# Nanobody variants against a GntR family regulator

The target was a GntR family transcriptional regulator from Lachnospiraceae, possibly a single domain of it. The binding site comprised its N-terminus, a long loop and parts of the flanking helices, offering both hydrophobic side chains and exposed backbone.

Target sequence: MLIEIDYRDKRPLYEQISGKIEELILCGVISADEALPSVRSLAMDLSINPNTIQKAYDALEQRGLCYSVTGRGRFAASADEVLPAKKREILDELDAVVDKAAKIGMTSAELIDRVSKKMTT

Starting nanobody (VHH) sequence: EVQLLESGGGEVQPGGSLRLSCAASGFTFSGYSFSWYRQAPGKQREWVSHINKNGRTIYAESVKGRFTISRDNAKNTLYLQMSSLRAEDTAVYYCARIEQPIIQEVDVWGQGTLVTVKP

Folding the sequences together gives this model.
Amino acid sequence: MLIEIDYRDKRPLYEQISGKIEELILCGVISADEALPSVRSLAMDLSINPNTIQKAYDALEQRGLCYSVTGRGRFAASADEVLPAKKREILDELDAVVDKAAKIGMTSAELIDRVSKKMTT
Amino acid sequence: EVQLLESGGGEVQPGGSLRLSCAASGFTFSGYSFSWYRQAPGKQREWVSHINKNGRTIYAESVKGRFTISRDNAKNTLYLQMSSLRAEDTAVYYCARIEQPIIQEVDVWGQGTLVTVKP
């Protein structure tokens, strides 16, 4: 199973599930317009309450990562349609981290070195 | 009849390399996604890597950077290039045709090929 739940993670289960499906859509392992597993099937395979899976799928749909077709289920959105917004989200988070670093006197050289090391691993 | 047949297993020294093949027959190979699985003695079968119809790949963390999954649609063959092999990579390796990638719903299993990494 490409999705594993980390019960040590303090995030809600639905956020872990939606985040992992998002990764698979954005990296292209799940192609645009592919059907997602039914709520029942995924809930059975993860041994998780179906309401939690429903909530994860609703979160994905709210963010534009999947869509519903009445009577047919839910389907992955194209990564090309969602990547720009996701990149903007990541950059906003980076801005917040940089602001915190600046408040305690960290230098841009320190931050650039850390980014370079992290991206090469 | 739909069949998957693995080959290329054998003994190898730590740090060595090995290439596994999975020959497919009885279906349109290019229309399917595939995974490699492995099962060490006394352990549950575990997922190793996945490749979709478009050639996009994903790897288990334990093999990332060391293993490369690939496909040749003209030859109806799936491959696993393994390098920097370790003792913990010793297992029977299976190819699998995947119906649903998220839940890794397998509809056809191969018979397996044994890889042994000498201590």
């Amino acid at each position: 199973m490409l999705i594993e739940i980390d019960y040590r993670d303090k995030r809600p289960l639905y956020e872990q599930i939606s985040g992992k499906i998002e990764e698979l859509i954005l990296c292209g392992v799940i192609s645009a317009d592919e059907a997602l597993p039914s709520v029942r099937s995924l809930a059975m395979d993860l041994s998780i309450n179906p309401n939690t899976i429903q909530k994860a799928y609703d979160a994905l749909e709210q963010r534009g990562l999947c869509y519903s077709v009445t009577g047919r289920g839910r389907f992955a959105a194209s990564a090309d349609e969602v990547l720009p917004a996701k990149k903007r989200e990541i950059l906003d988070e980076l801005d917040a981290v940089v602001d915190k670093a600046a408040k305690i006197g960290m230098t841009s050289a320190e931050l650039i070195d850390r980014v370079s090391k992290k991206m090469t691993t | 009849e739909v069949q998957l047949l693995e080959s290329g297993g054998g003994e190898v020294q730590p740090g060595g390399s090995l290439r596994l093949s999975c020959a497919a027959s009885g279906f349109t190979f290019s229309g399917y996604s595939f995974s490699w699985y492995r099962q060490a003695p006394g352990k549950q079968r575990e997922w190793v890597s996945h490749i979709n119809k478009n050639g996009r790949t994903i790897y288990a963390e334990s093999v990332k950077g060391r293993f490369t999954i690939s496909r040749d649609n003209a030859k109806n063959t799936l491959y696993l290039q393994m390098s920097s092999l370790r003792a913990e990579d010793t297992a029977v390796y299976y190819c699998a045709r995947i119906e649903q990638p998220i839940i890794q719903e397998v509809d056809v299993w191969g018979q397996g090929t044994l890889v042994t990494v000498k201590p």

All structures and outcomes here were computed rather than measured, so real binding may differ. Residues are numbered sequentially along each chain, not by an antibody scheme. Every mutation was in the binder, and each candidate was compared with the running best, initially the starting design.

## Candidate 1: R56Y

R56Y, in CDR2, was predicted to be about neutral for binding. Arg56 had rested against target Gly28, whereas the tyrosine lay against target Cys27 and Val29. The ring apparently traded one contact for others of similar worth, and Arg56 stayed.

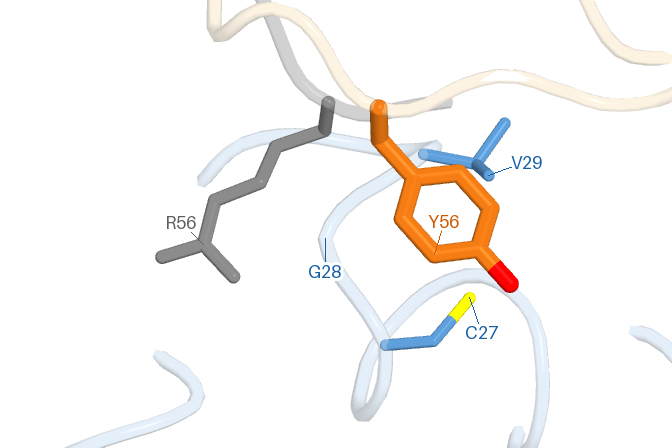
R56Y beside target Cys27, Gly28 and Val29, with the old side chain gray, the new one orange and target residues blue. Each close-up shows one of several predicted models, with close polar atoms joined by dashes; the text counts only contacts that most of the models share.

## Candidate 2: N54I/Q100Y

N54I/Q100Y was expected to bind more loosely than the running best. Asn54 in CDR2 had hydrogen-bonded to target Ser31, and Gln100 in CDR3 to the backbone of target Ala35. Both amides were removed, but the candidate could not be placed reliably, so neither loss could be singled out.

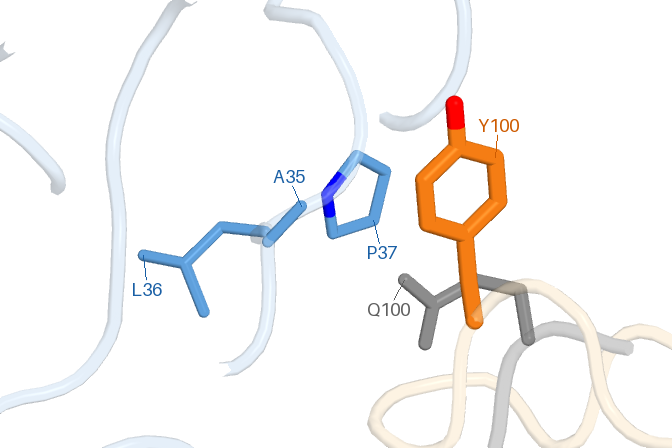
Q100Y near target Ala35, Leu36 and Pro37.

## Candidate 3: I58H/P101L

The modelled interface of I58H/P101L was far worse than that of the running best. Ile58 in CDR2 had covered target Val29, while Pro101 in CDR3 only grazed target Leu2. A polar histidine might suit that valine poorly, although no dependable structure emerged to support the idea.

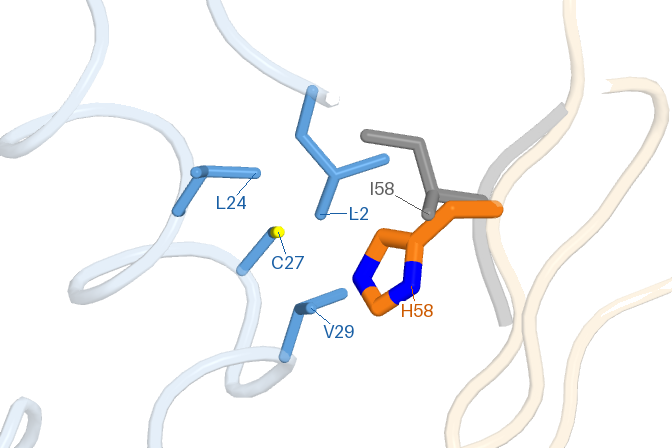
I58H laid onto the earlier design's pose, near target Leu2, Leu24 and Val29.

## Candidate 4: I58V/I102V

I58V/I102V was predicted to destabilize binding. Ile58 had touched target Val29, and Ile102 in CDR3 had sat among target Ile3, Ile30 and Pro37. Each valine was one carbon smaller, which plausibly loosened hydrophobic packing, but the new arrangement was uncertain.

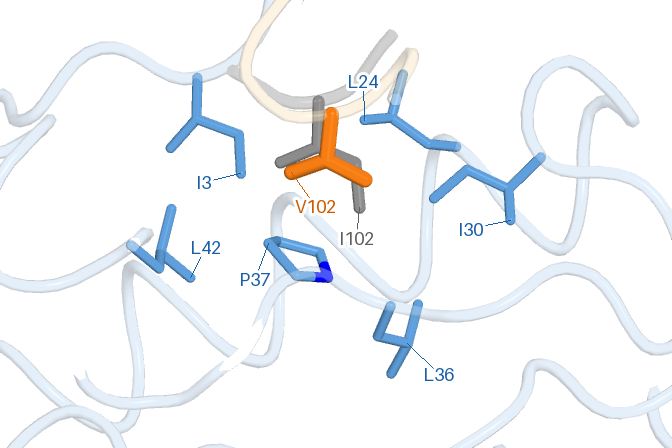
I102V among target Ile3, Ile30, Pro37 and Leu42.

## Candidate 5: R56V

R56V was expected to bind more tightly and became the running best. Valine kept the arginine's contact with target Gly28 and added target Val29. A short, branched side chain probably settled against this loop more easily than a long, flexible one.

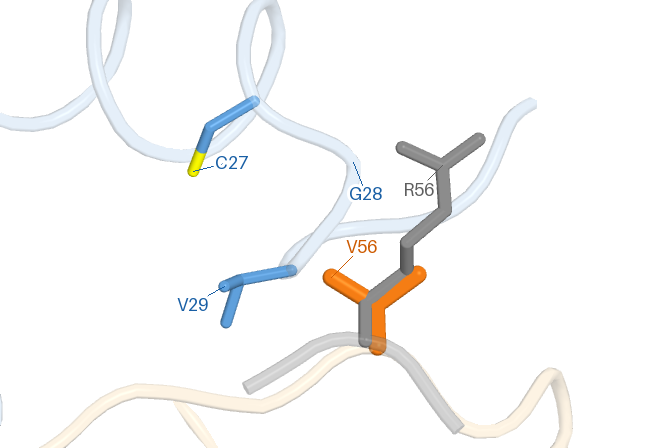
R56V beside target Cys27, Gly28 and Val29.

## Candidate 6: Q100N/I103T

Q100N/I103T gave a far poorer computed interface. In CDR3, Gln100 had bonded to the target Ala35 backbone, and Ile103 had touched target Met1, Pro37, Leu42 and Asp45. Both side chains became smaller, and with no trustworthy binding geometry, this candidate alone could not separate their effects.

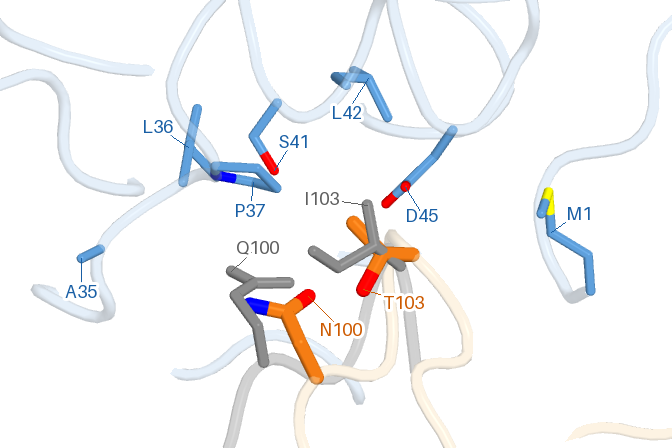
Q100N/I103T near target Met1, Ala35, Pro37, Leu42 and Asp45.

## Candidate 7: I102L/I103V

The prediction for I102L/I103V was weaker binding. Leu102 kept the backbone hydrogen bond to target Leu2 but exchanged target Ile30 for Ile21, while Val103 lost target Leu42. The lost packing may have outweighed the gains, which included binder Pro101 meeting target Glu34.

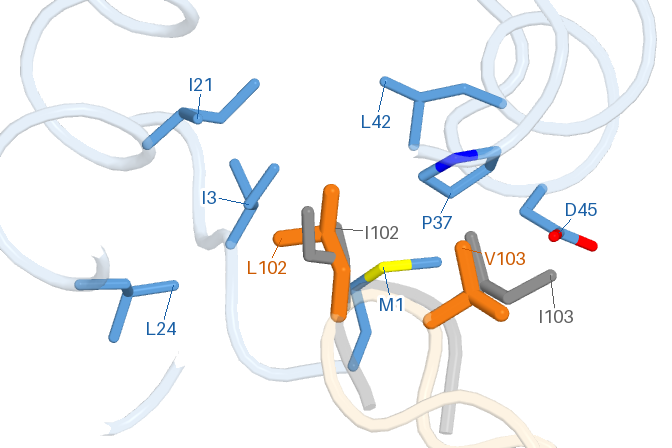
I102L/I103V among target Ile3, Ile21, Pro37 and Leu42.

## Candidate 8: N52M

N52M was expected to bind far more loosely. Asn52 in CDR2 had hydrogen-bonded to the backbone of target Gly28 and Val29, which a methionine side chain could not reproduce. No reliable placement remained, suggesting that these bonds anchored CDR2.

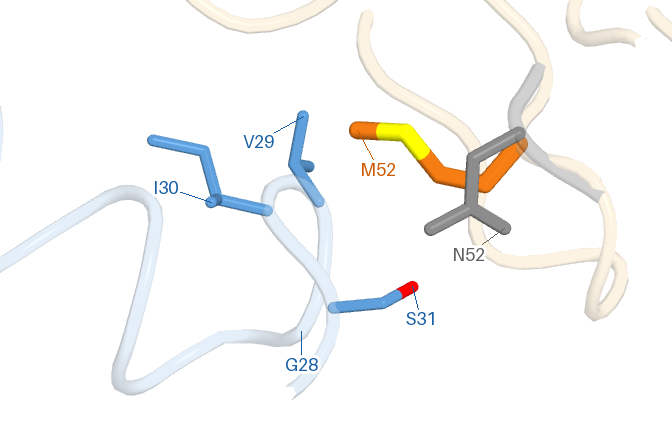
N52M laid onto the earlier design's pose, beside target Gly28 through Ser31.

## Candidate 9: I103T

I103T improved the modelled interface and was carried forward. Thr103 kept target Met1, Pro37 and Asp45 but gave up Leu42. Its hydroxyl may have suited the neighborhood of the charged aspartate better than a purely hydrophobic group. This result also pointed to Q100N as the likely problem in candidate 6.

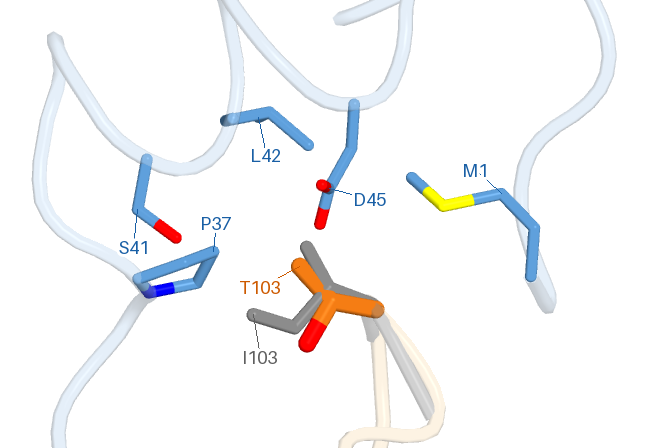
I103T near target Met1, Pro37, Leu42 and Asp45.

## Candidate 10: V56R/Q100N

V56R/Q100N was predicted to be strongly destabilizing, and its placement was unreliable. It reversed the favorable valine substitution beside target Gly28 and Val29 and again shortened binder Gln100. With one methylene fewer, asparagine perhaps could not reach the backbone of target Ala35.

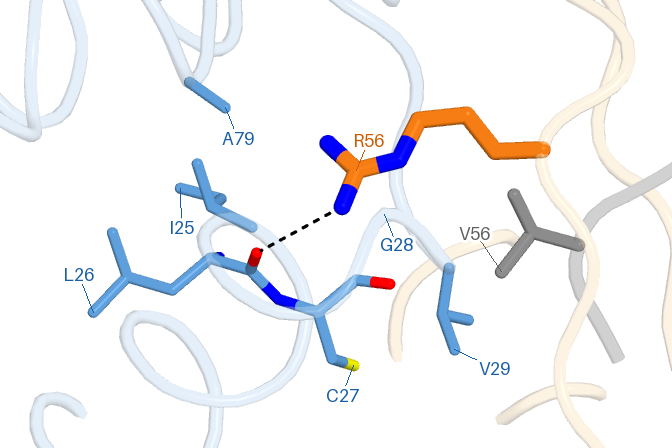
V56R near target Cys27, Gly28 and Val29.

## Candidate 11: N54H/P101F

N54H/P101F was expected to bind more tightly and became the running best. Phe101 lay against target Leu2, Leu24 and Val29, whereas proline had made little contact. His54 lost the hydrogen bond to target Ser31, and binder Ile102 lost its backbone bond to target Leu2. The added hydrophobic burial may have compensated, though neither mutation was tested alone.

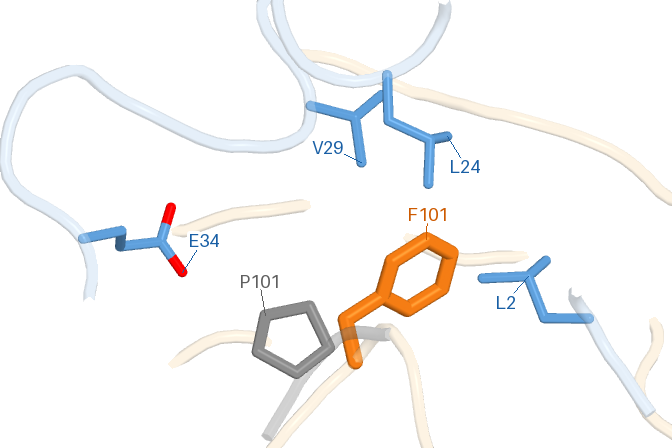
P101F among target Leu2, Leu24, Val29 and Glu34.

## Candidate 12: F101V/I102L

F101V/I102L gave a better computed interface, and both mutations were kept. Val101 released target Leu2 and Leu24, retained Val29 and met Glu34. Leu102 added target Ile21 and Leu42 and restored the backbone bond to target Leu2. Binder Thr103 left target Leu42 and Asp45 but gained packing and a backbone bond with target Met1.

CDR3 seemed to have reseated along the target's N-terminus. Since I102L had also appeared in the weaker candidate 7, its value may have depended on its neighbors.

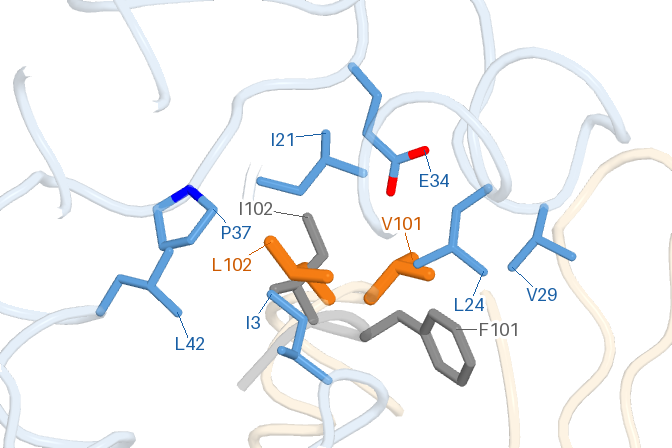
F101V/I102L near target Ile3, Ile21, Val29, Glu34 and Leu42.

## Candidate 13: V56F/L102W

V56F/L102W was predicted to weaken binding greatly. Phe56 added target Cys27, while Trp102 traded target Leu42 for Leu36 and bonded to the target Ala35 backbone. However, binder Gln100 lost target Ala35 and Pro37, and binder Val101 lost target Val29. The bulky indole may have gained its contacts by displacing its neighbors.

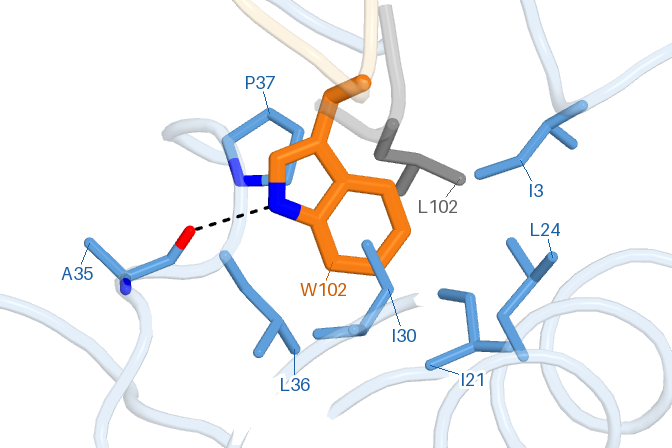
L102W among target Ile3, Ile21, Ile30, Ala35 and Leu36.

## Candidate 14: V56T

V56T was expected to bind about as well as the running best, so Val56 stayed. Threonine touched the same target residues, Gly28 and Val29. The two side chains share a branched shape, which apparently mattered more here than polarity.

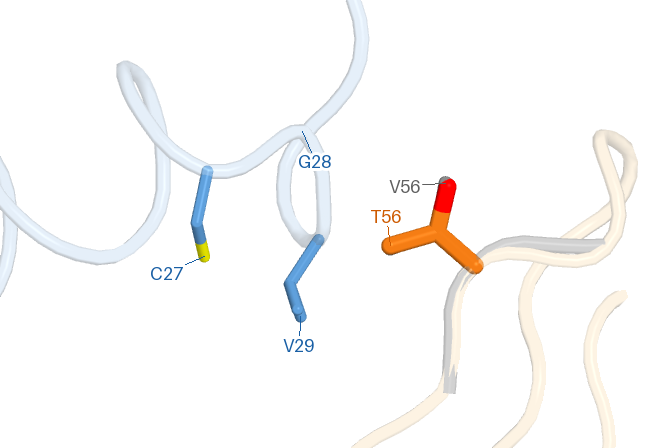
V56T beside target Cys27, Gly28 and Val29.

## Candidate 15: Q100F

Q100F worsened the modelled interface. The ring lay against target Ala35, Leu36 and Pro37 but could not form glutamine's hydrogen bond to the Ala35 backbone. Broader packing seemed a poor substitute for that polar contact.

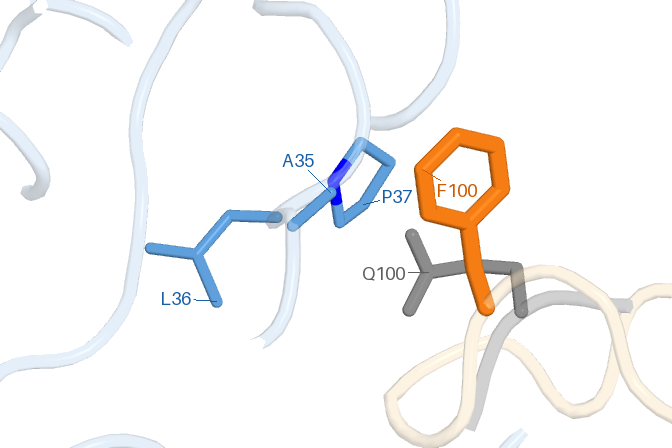
Q100F beside target Ala35, Leu36 and Pro37.

## Candidate 16: L102A/T103H

L102A/T103H was predicted to destabilize binding severely. Both new residues touched only target Pro37, and the backbone bonds to target Met1 and Leu2 disappeared. Binder Gln100 and Val101 also lost packing, although binder His50 reached target Leu2. Alanine probably left the hydrophobic pocket unfilled, but histidine may have contributed too.

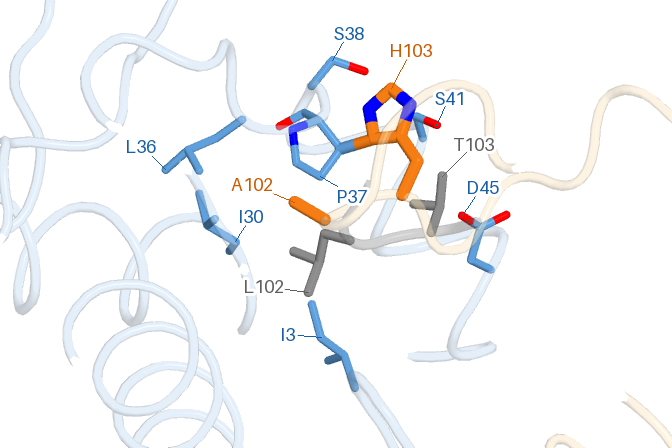
L102A/T103H near target Ile3, Ile30, Pro37 and Asp45.

## Candidate 17: V56N/Q104V

V56N/Q104V was expected to bind much more loosely. Asn56 gained a hydrogen bond to the target Gly28 backbone, but Val104 in CDR3 lost target Met1. Among other shifts, binder Leu102 lost target Leu42 and its backbone bond to target Leu2. Disturbing CDR3 may have cost more than CDR2 gained.

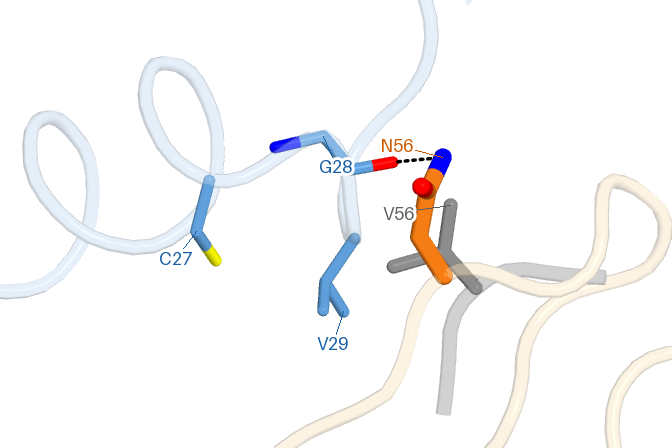
V56N beside target Cys27, Gly28 and Val29.

## Candidate 18: T57Y/V101Y

The computed interface of T57Y/V101Y was far worse. Thr57 in CDR2 had only brushed target Val29, while Val101 had contacted target Val29 and Glu34. No dependable structure explained the result, and ring size alone seemed insufficient, since position 101 had accepted phenylalanine earlier.

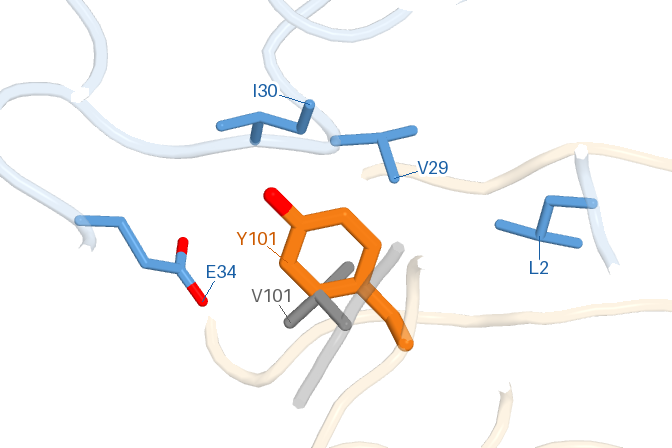
V101Y near target Leu2, Val29, Ile30 and Glu34.

## Candidate 19: H54L/L102N

H54L/L102N was predicted to be highly destabilizing and could not be positioned with confidence. His54 had scarcely met target Ser31, whereas Leu102 had filled the target's hydrophobic pocket. Putting a polar amide there was the likelier cause, though it was not isolated.

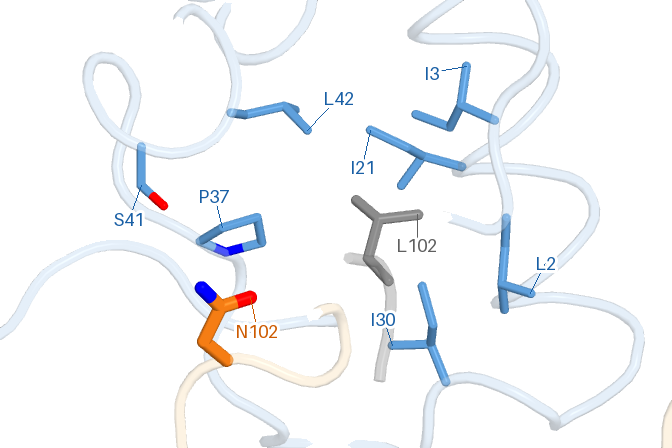
L102N laid onto the earlier design's pose, among target Ile3, Ile21, Ile30, Pro37 and Leu42.

## The overall best design

Candidate 12 was the best of the series. It differed from the start by N54H/R56V/P101V/I102L/I103T and was predicted to bind far better, with a confidently modelled interface.

Final sequence: EVQLLESGGGEVQPGGSLRLSCAASGFTFSGYSFSWYRQAPGKQREWVSHINKHGVTIYAESVKGRFTISRDNAKNTLYLQMSSLRAEDTAVYYCARIEQVLTQEVDVWGQGTLVTVKP

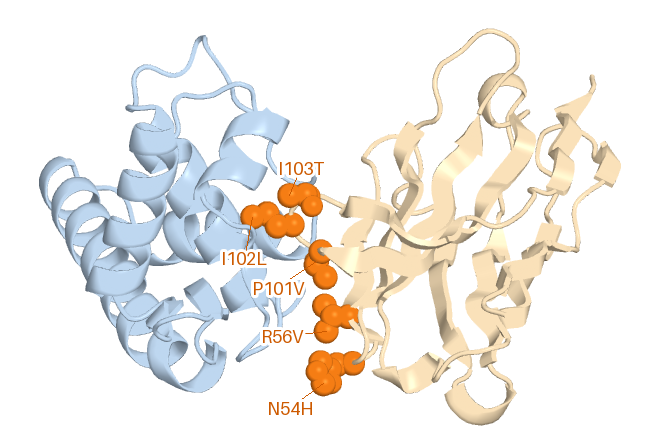
The final complex, with the target pale blue, the binder pale orange and side chains that differ from the start as orange spheres.

## What this target wants from a binder

The predictions favored a medium-sized aliphatic residue at binder position 102, with leucine filling the pocket of target Ile3, Ile21, Ile30, Pro37 and Leu42. Flanked by compact Val101 and Thr103, it helped CDR3 pair with the target's N-terminal backbone. Binder Gln104 and framework Trp47 packed against the same N-terminus.

Along the target's long loop, they favored two binder amides: Asn52 for the backbone of target Gly28 and Val29, and Gln100 for that of target Ala35. Valine or threonine suited binder position 56, and Ile58 covered target Val29. The hydrogen bond from binder position 54 appeared dispensable.

The predictions argued against replacing either anchoring amide. On the less direct evidence of paired mutations, they also disfavored changing Ile58 or Gln104 and placing a tiny, polar or very bulky side chain at position 102.